Antibody substitutions against a Bacillales group-specific protein

The site on this group-specific protein from Bacillales is largely helical and mixes acidic and basic side chains with scattered nonpolar ones. An antibody Fv must cover the nonpolar patches while making up for the water it strips from nearby charges. Every structure and binding effect here is computed, and none has been measured.

Target sequence: MKVESEKALRVKSLSQDILEHLMEDSTSYNHEDLKHVIEMLSRSVSDLATLYTDRECDHETALKGTISKMRISYNVLQYKETSKLVRKQDKYHPQP

Starting Fv: VH: QVQLVQSGAEVKKPGASVKVSCKASGYNIGKRKLNWVRQAPGQGLEWMGLISGLLGTINYAQKLQGRVTMTTDTSTSTAYMELRSLRSDDTAVYYCAREDYYRTLAYWGQGTLVTVSS VL: DIQMTQSPSSLSASVGDRVTITCKASQNIDDELGWYQQKPGKAPKRLIYSASNLDSGVPSRFSGSGSGTEFTLTISNLQPEDFATYYCQQGYFYSLTFGQGTKLEIK

Predicted structure:
């Protein structure tokens, strides 16, 4: 499998992780966190649309950026404060 | 406490199939990615694939595509890995392992030895 | 394909030594790297997640560092129970990939 295919599958996996979390989540999020998630997901959709429409696009860079934005989104939705790591797309360990 | 308990050792002939079970306790088996990893005698760890989520996401290692099936039964909290058309080089210890948020494997089953010989 | 190459493949060391094991990724994986210890007949045990974070209950003599494509596991003040095989593993891509392993033996 090509490296680009592995990154695209990671994007798909992250979207499913986010969706599954939201399906079971009753957490109340503050307004700013939700705006941040919506921004990151909207930018991710834009990245993917660019990959589809622009044949000269740097697929490696765009997919890496998409993964980064979706990791940020998922971290915010986990609503576990990790000090300096929030901006580095760090994941926090999920609780059962 | 999260625990993964696997079915016992099996001896199979070439061409047969094997189905290894992995019973989870301490969490809902459908909510997290469950990976299968095998290790041939004296060899390193080889990722076989994963099954995850309420949406039923599956990804198999390319080498095993077409020969492997991974399933879960949430009513019994049990995952299954079936490997078909067995060959002698499929002799290995098979592990189930739960992937965590950090994309690493924090919880492992005890392993199931599958021996393929004539 | 993403390849994870460990070095050395094996090494001998004495109790009390400091050893370093290197893991190189063929592509950038940011910090999505785990380290595992495996003793004969046992399942692997996670030592480190996210390149440098020690798992619960892992002694502080273990440490990990690196990002991007090059990572290290350092074990200080080796103890008898540290003689085992060590694996790195990337989780950045959809599939997981293990290094080939490093066997640490008592000298």
């Amino acid at each position: 499998m090509k490296v680009e295919s592995e990154k695209a599958l990671r994007v798909k996996s992250l979207s499913q992780d986010i969706l599954e979390h939201l399906m079971e989540d009753s957490t109340s999020y503050n307004h700013e966190d939700l705006k941040h998630v919506i921004e990151m997901l909207s930018r991710s959709v834009s990245d993917l649309a660019t990959l589809y429409t622009d044949r000269e696009c740097d697929h490696e860079t765009a997919l890496k950026g998409t993964i980064s934005k979706m990791r940020i989104s998922y971290n915010v939705l986990q609503y576990k404060e990790t000090s300096k790591l929030v901006r580095k797309q760090d994941k926090y360990h999920p609780q059962p | 406490q999260v625990q993964l308990v696997q079915s016992g050792a099996e001896v199979k002939k070439p061409g047969a199939s094997v189905k290894v079970s992995c019973k989870a306790s301490g969490y809902n088996i459908g909510k997290r990615k469950l990976n299968w990893v095998r290790q041939a005698p004296g060899q390193g760890l080889e990722w076989m694939g994963l099954i995850s989520g309420l949406l039923g996401t599956i990804n198999y290692a390319q080498k095993l595509q077409g020969r492997v099936t991974m399933t879960t039964d949430t009513s019994t909290s049990t995952a299954y890995m079936e490997l078909r058309s067995l060959r002698s080089d499929d002799t290995a210890v098979y592990y189930c392992a739960r992937e965590d948020y950090y994309r690493t494997l924090a919880y492992w089953g005890q392993g199931t030895l599958v021996t393929v010989s004539s | 394909d993403i390849q994870m190459t460990q070095s050395p493949s094996s090494l001998s060391a004495s109790v009390g030594d400091r050893v370093t094991i290197t893991c190189k990724a063929s592509q950038n994986i940011d910090d999505e790297l785990g380290w595992y210890q495996q003793k004969p007949g046992k399942a692997p045990k996670r030592l480190i997640y996210s390149a440098s974070n020690l798992d619960s209950g892992v002694p502080s003599r273990f440490s990990g560092s690196g990002s991007g494509t090059e990572f290290t596991l350092t074990i200080s003040n080796l103890q008898p129970e540290d003689f085992a095989t060590y694996y790195c593993q990337q989780g950045y891509f959809y599939s997981l990939t293990f290094g080939q392993g490093t066997k640490l033996e008592i000298k």

Numbering is sequential along each chain and follows no antibody scheme. Each candidate is built on and compared with the baseline, the best design so far.

1. The binder is changed by heavy Thr57Asp/Tyr107Ala, and predicted binding improves. In CDR-H2, Thr57 packs against and hydrogen-bonds to target Gln16, whereas Asp57 keeps only the packing. Heavy position 107, in CDR-H3, has no stable contact before or after. The pose shifts, and light Tyr92 leaves target Lys7. These losses do not explain the gain, and neither substitution can be credited alone. Both enter the baseline.

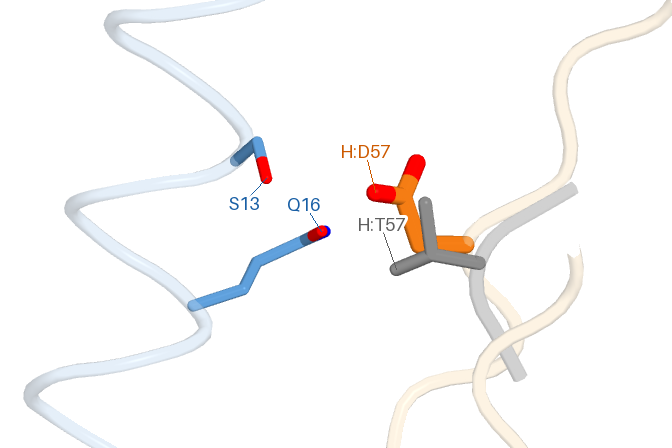
Heavy Thr57Asp beside target Ser13 and Gln16, with the old side chain gray, the new one orange and target residues blue. Only one of the repeated predictions is pictured each time, with dashes for its possible hydrogen bonds; the discussion ignores those that don't recur across predictions.

2. Light Asn53Thr is likely neutral for binding relative to the baseline. Neither small polar side chain engages the target from this CDR-L2 position, and Asn53 stays.

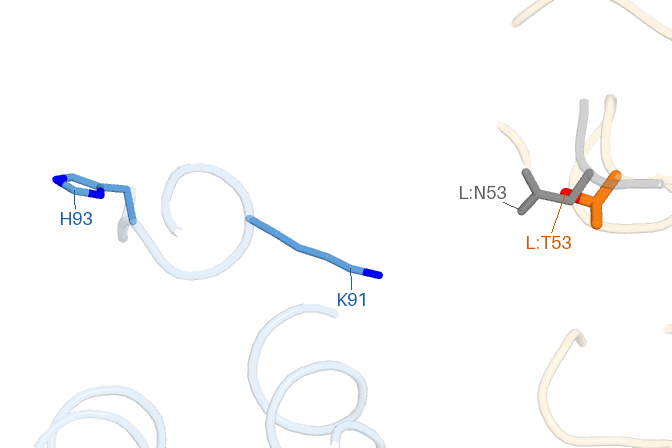
Light Asn53Thr with target Lys91 and His93.

3. If light Tyr49Glu/Ser95Ile is tested, it should come out far behind the baseline. Ser95 in CDR-L3 hydrogen-bonds to target Glu6 through both backbone and side chain, while framework Tyr49 has no lasting contact. The candidate cannot be placed reliably and is dropped. Isoleucine lacks a hydroxyl to offer the carboxylate, a plausible cost, but the new charge at light 49 may also contribute.

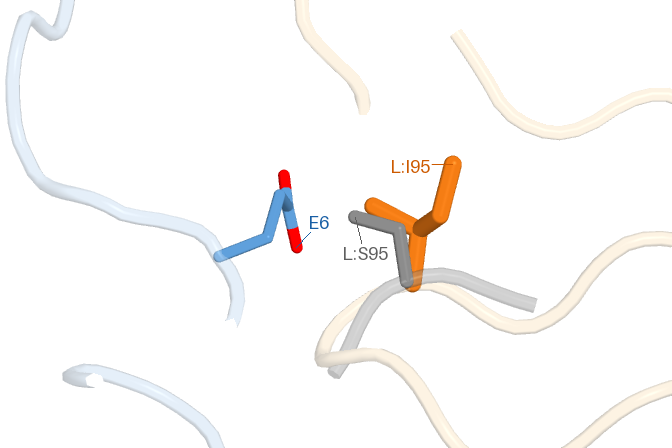
Light Ser95Ile with target Glu6.

4. Incorporating light Asp31Gly/Tyr92Pro is predicted to reduce affinity sharply. In the baseline, CDR-L1 Asp31 forms a salt bridge with target Arg71, and CDR-L3 Tyr92 rests on target Ile67 while its backbone hydrogen-bonds to target Arg10. Glycine removes a charge, and proline replaces an aromatic ring while constraining the loop. Either could explain why no dependable binding mode emerges, and the pair is discarded.

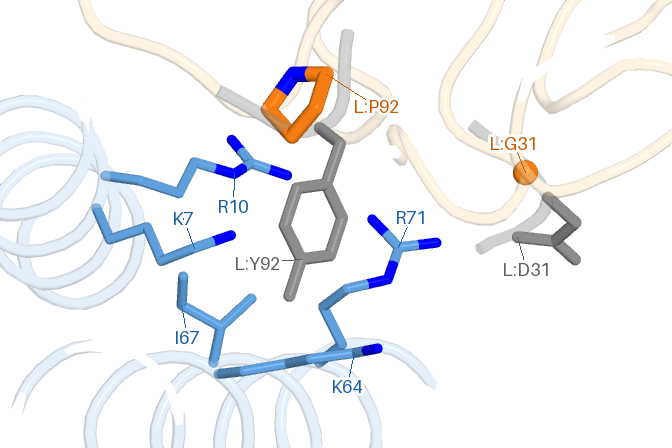
Light Asp31Gly/Tyr92Pro with target Arg10, Ile67 and Arg71.

5. The substitutions are heavy Leu55Tyr and light Glu32Asp, and what follows is a large predicted impairment. Heavy Leu55 in CDR-H2 lies against target Gln16, and light Glu32 in CDR-L1 bridges target Arg10 and Arg71. The candidate's pose is too uncertain to read. Aspartate keeps the charge but may be too short to reach both arginines, although the bulkier tyrosine could share the blame. Neither is kept.

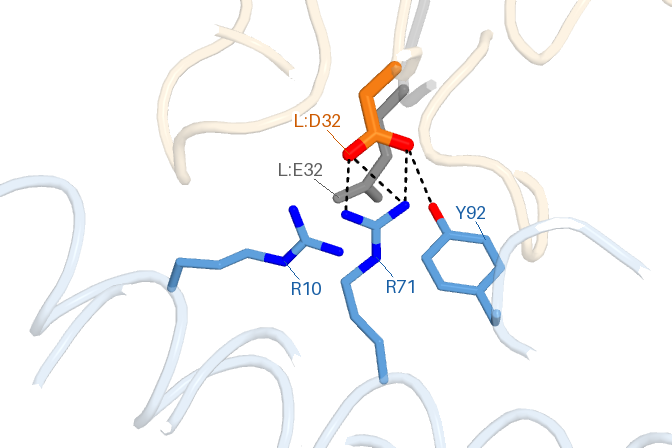
Light Glu32Asp with target Arg10, Arg71 and Tyr92.

6. Light Leu54Trp is expected to be neutral for binding. Like the leucine, the much larger indole finds no steady partner on the target from this part of CDR-L2, and the baseline stands.

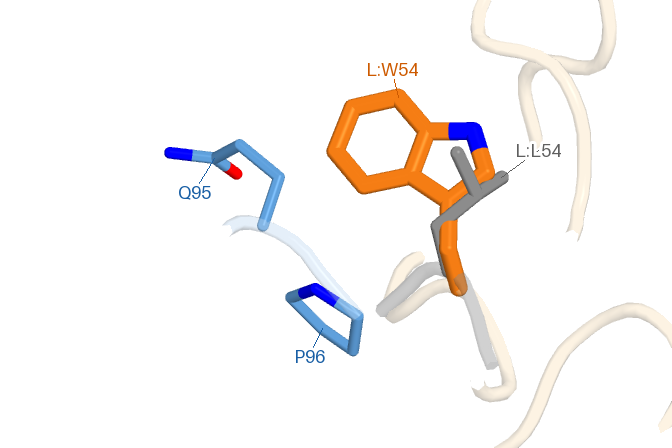
Light Leu54Trp with target Gln95 and Pro96.

7. Heavy Tyr101Asp should, if tested, come out ahead of the baseline. The CDR-H3 tyrosine lies against target Tyr74, Asn75 and Gln78. Aspartate gives up Asn75, retains the other two and adds a hydrogen bond to Tyr74. Elsewhere, heavy Leu55 gains packing with target Leu19 and a backbone hydrogen bond to target Glu20. A compact acceptor may suit this polar patch better than a ring, and may let CDR-H2 settle closer. Asp101 is carried forward.

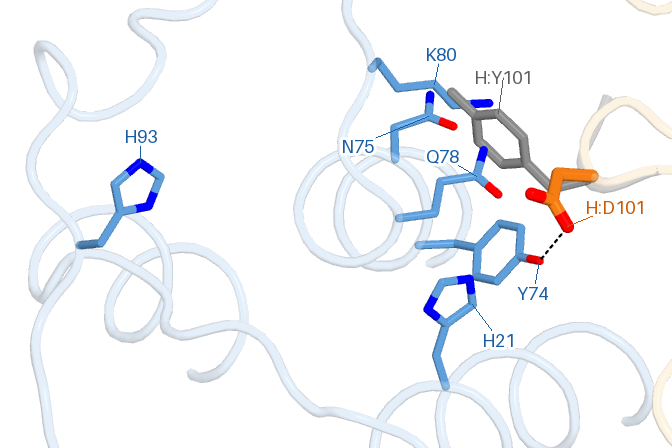
Heavy Tyr101Asp with target Tyr74, Asn75 and Gln78.

8. Incorporating light Asn28Glu is predicted to boost affinity. Asn28 in CDR-L1 only grazes target Lys64, and Glu28 holds no persistent contact, so direct interactions do not account for the gain. Longer-range attraction to the basic patch around target Lys64 and Arg71 is one possibility. Glu28 joins the baseline.

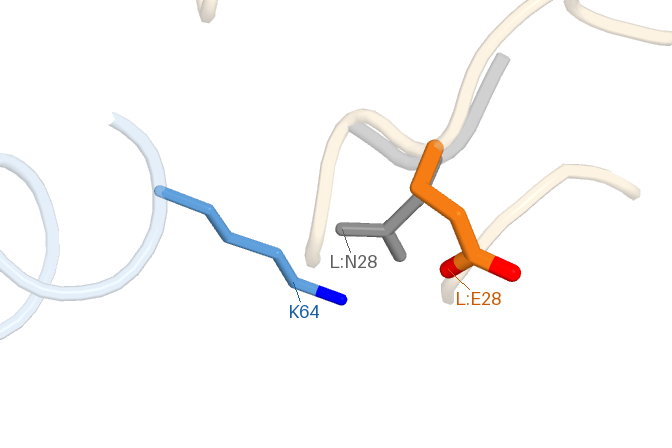
Light Asn28Glu with target Lys64.

9. The binder is changed by heavy Ser52Ala, with no net effect on computed binding. The CDR-H2 serine's marginal contact with target Glu20 disappears, as does the hydrogen bond from heavy Lys33 to target Ser13. Neither seems decisive here, and Ser52 remains.

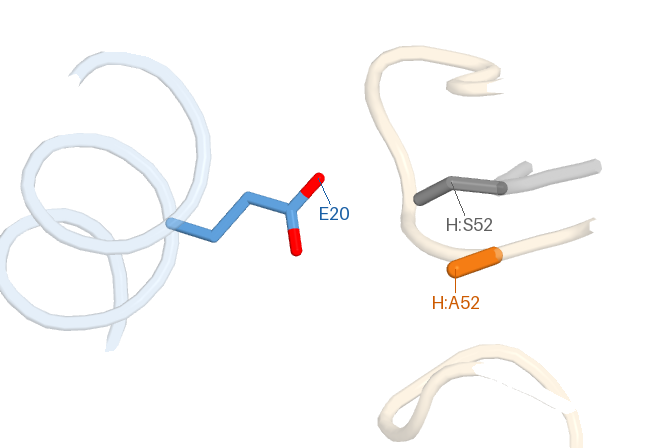
Heavy Ser52Ala with target Glu20.

10. Light Phe93Lys is likely to be severely detrimental to binding. The CDR-L3 phenylalanine covers target Val3, Glu6 and Lys7, and with lysine the model finds no convincing pose. The ring presumably suits the valine and the hydrocarbon stems of its charged neighbors, whereas lysine sacrifices that broad surface and brings positive charge near target Lys7. This lone substitution ties the loss to position 93, which stays phenylalanine.

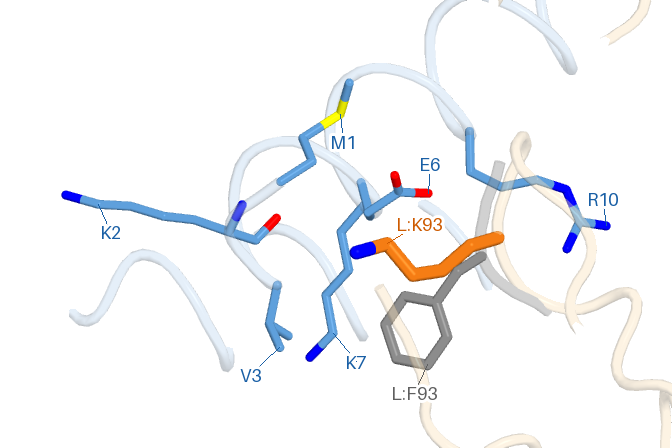
Light Phe93Lys laid onto the earlier design's pose, with target Val3, Glu6 and Lys7.

11. If light Tyr49Ser/Tyr92Trp is tested, it should fall far behind the baseline. Trp92 preserves the backbone bond to target Arg10 and the packing on target Ile67, and also reaches target Arg71. Ser49 loses only a glancing contact with target Gln95. The contacts leave so large a drop unexplained. The indole might disturb the salt bridges around Arg71, or framework Tyr49, also replaced in candidate 3, might support the loops. Both tyrosines stay.

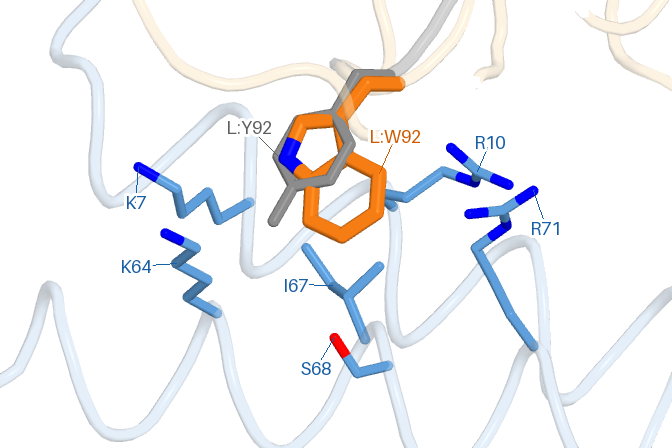
Light Tyr92Trp with target Arg10, Ile67 and Arg71.

12. Incorporating heavy Leu54Asn and light Gly91Val is expected to reduce affinity. In CDR-H2, packing against target Glu20 and Glu24 gives way to a hydrogen bond with Glu20, and heavy Leu55 loses its contact with target Leu19 and its backbone bond to Glu20. In CDR-L3, Val91 keeps the backbone bond to target Arg10, but light Tyr94 trades packing on Arg10 for target Glu6. Lost nonpolar surface or crowding by valine could be responsible, and neither substitution is adopted.

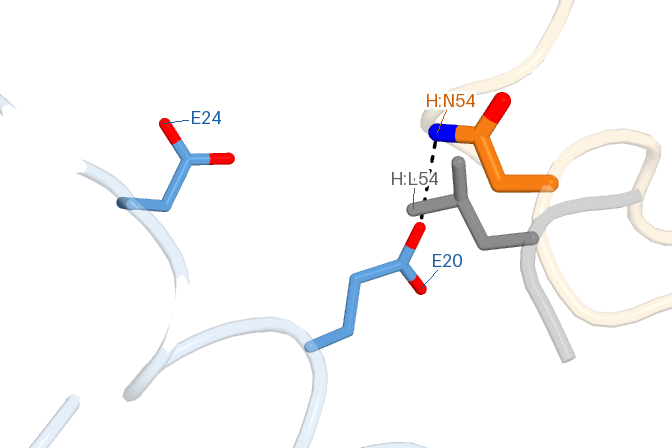
Heavy Leu54Asn with target Glu20 and Glu24.

13. The binder receives light Asp30Tyr/Glu32Asp, and modeled binding is greatly impaired. Both original CDR-L1 acids pair with target Arg71, and Glu32 also pairs with target Arg10. No trustworthy pose remains, and the candidate is dropped. The similar result in candidate 5 suggests that glutamate's length matters, but Glu32Asp is isolated in neither, and here a neighboring charge is lost too.

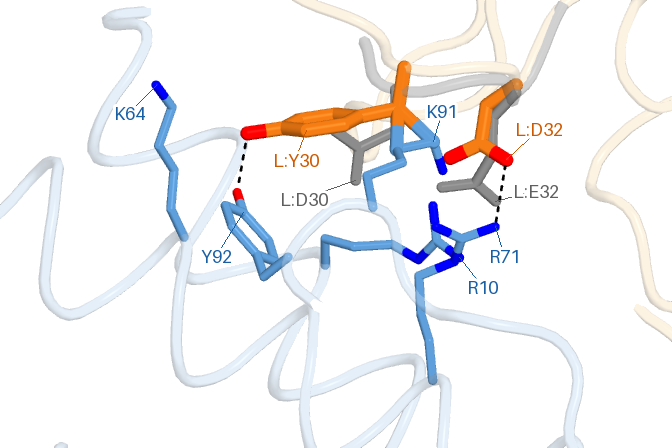
Light Asp30Tyr/Glu32Asp with target Arg10, Lys64 and Arg71.

14. Heavy Leu54His is likely neutral relative to the baseline. Histidine still leans on target Glu20, though the contact with target Glu24 and the backbone bond from heavy Leu55 to Glu20 are lost. Leucine is retained but appears replaceable, perhaps because a ring can supply packing that the asparagine of candidate 12 does not.

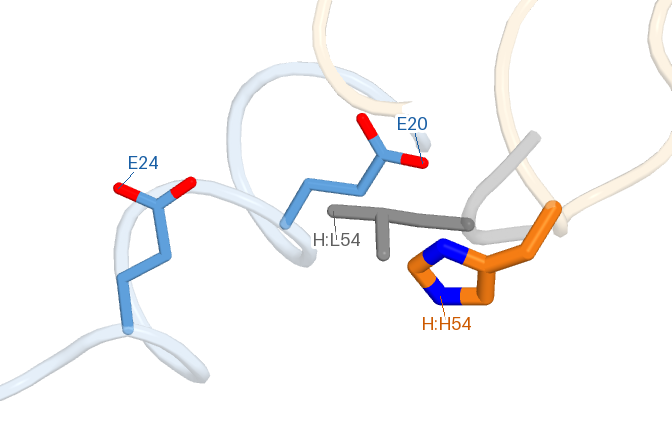
Heavy Leu54His with target Glu20 and Glu24.

15. If heavy Gly26Ala is tested, it should come out level with the baseline. This CDR-H1 position lies away from the target with or without the added methyl group, and glycine stays.

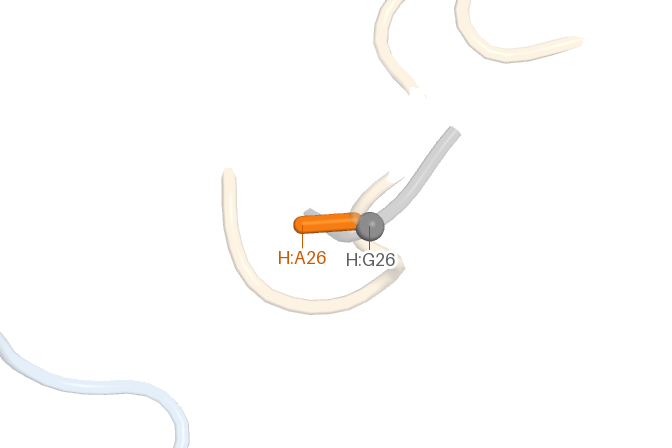
Heavy Gly26Ala, with no target residue near enough to draw.

16. Incorporating heavy Leu55Tyr and light Phe93Tyr is predicted to lower affinity. Light Tyr93 still covers target Val3, Glu6 and Lys7, but heavy Tyr55 keeps only target Gln16, losing Leu19 and Glu20. Heavy Asp57 also comes off Gln16, and light Tyr94 off target Arg10. The contacts hint at a poor fit for tyrosine at heavy 55, consistent with candidate 5, although the hydroxyl at light 93 may carry its own cost. The baseline holds.

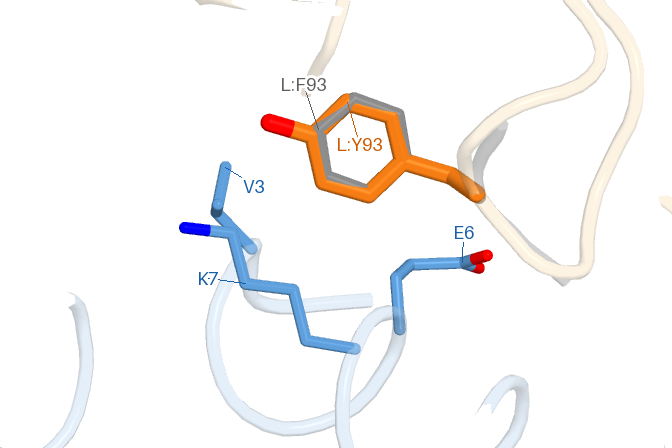
Light Phe93Tyr with target Val3, Glu6 and Lys7.

17. The binder is changed by light Asn53Leu, and predicted binding is essentially unaltered. Leucine, like asparagine and threonine at this CDR-L2 position, makes no sustained contact, and it is not kept.

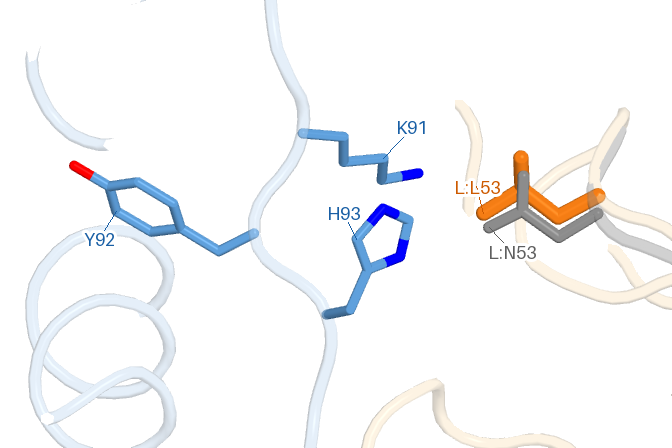
Light Asn53Leu with target Lys91, Tyr92 and His93.

The best design combines heavy Thr57Asp/Tyr101Asp/Tyr107Ala with light Asn28Glu. It is predicted to bind far better than the starting Fv, with moderate confidence in the modeled interface.

Final Fv: VH: QVQLVQSGAEVKKPGASVKVSCKASGYNIGKRKLNWVRQAPGQGLEWMGLISGLLGDINYAQKLQGRVTMTTDTSTSTAYMELRSLRSDDTAVYYCAREDDYRTLAAWGQGTLVTVSS VL: DIQMTQSPSSLSASVGDRVTITCKASQEIDDELGWYQQKPGKAPKRLIYSASNLDSGVPSRFSGSGSGTEFTLTISNLQPEDFATYYCQQGYFYSLTFGQGTKLEIK

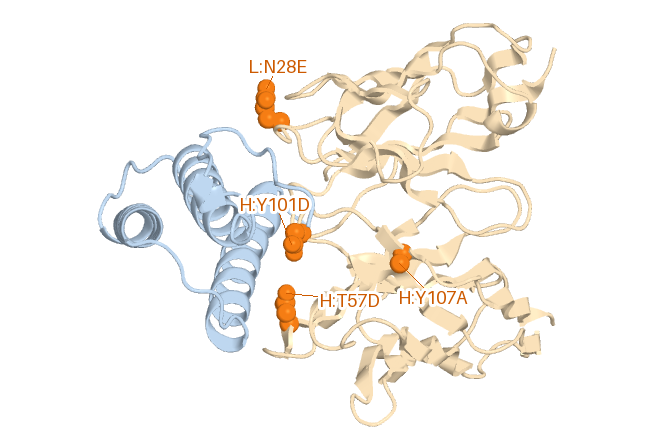
The whole final complex, with the target pale blue, the binder pale orange and side chains that differ from the start as orange spheres.

The predictions favor an acidic CDR-L1 facing the target's arginines: light Asp30, Asp31 and Glu32 surround target Arg71, Glu32 also reaches target Arg10, and light Glu28 helps without a steady contact. In CDR-L3, they favor phenylalanine at light 93 over target Val3, Glu6 and Lys7. The same loop offers backbone hydrogen bonds from light 91 and 92 to target Arg10 and from light 94 and 95 to target Glu6, reinforced by the light Ser95 hydroxyl.

On the heavy chain, the preferred arrangement has a small acceptor at 101 beside target Tyr74, leucine at 55 across target Gln16, Leu19 and Glu20, and a side chain at 54 that can pack against Glu20. Heavy Lys33 pairs with target Asp17 but is never varied, and heavy Asp57 and Ala107 are supported only as a pair. The substitutions tried at light 53 and 54 and heavy 26 and 52 make little predicted difference.

The clearest thing to avoid is lysine at light 93. On the weaker evidence of paired substitutions, the predictions also disfavor removing or shortening the CDR-L1 acids, replacing light Tyr49, Gly91, Tyr92 or Ser95, and placing asparagine at heavy 54 or tyrosine at heavy 55.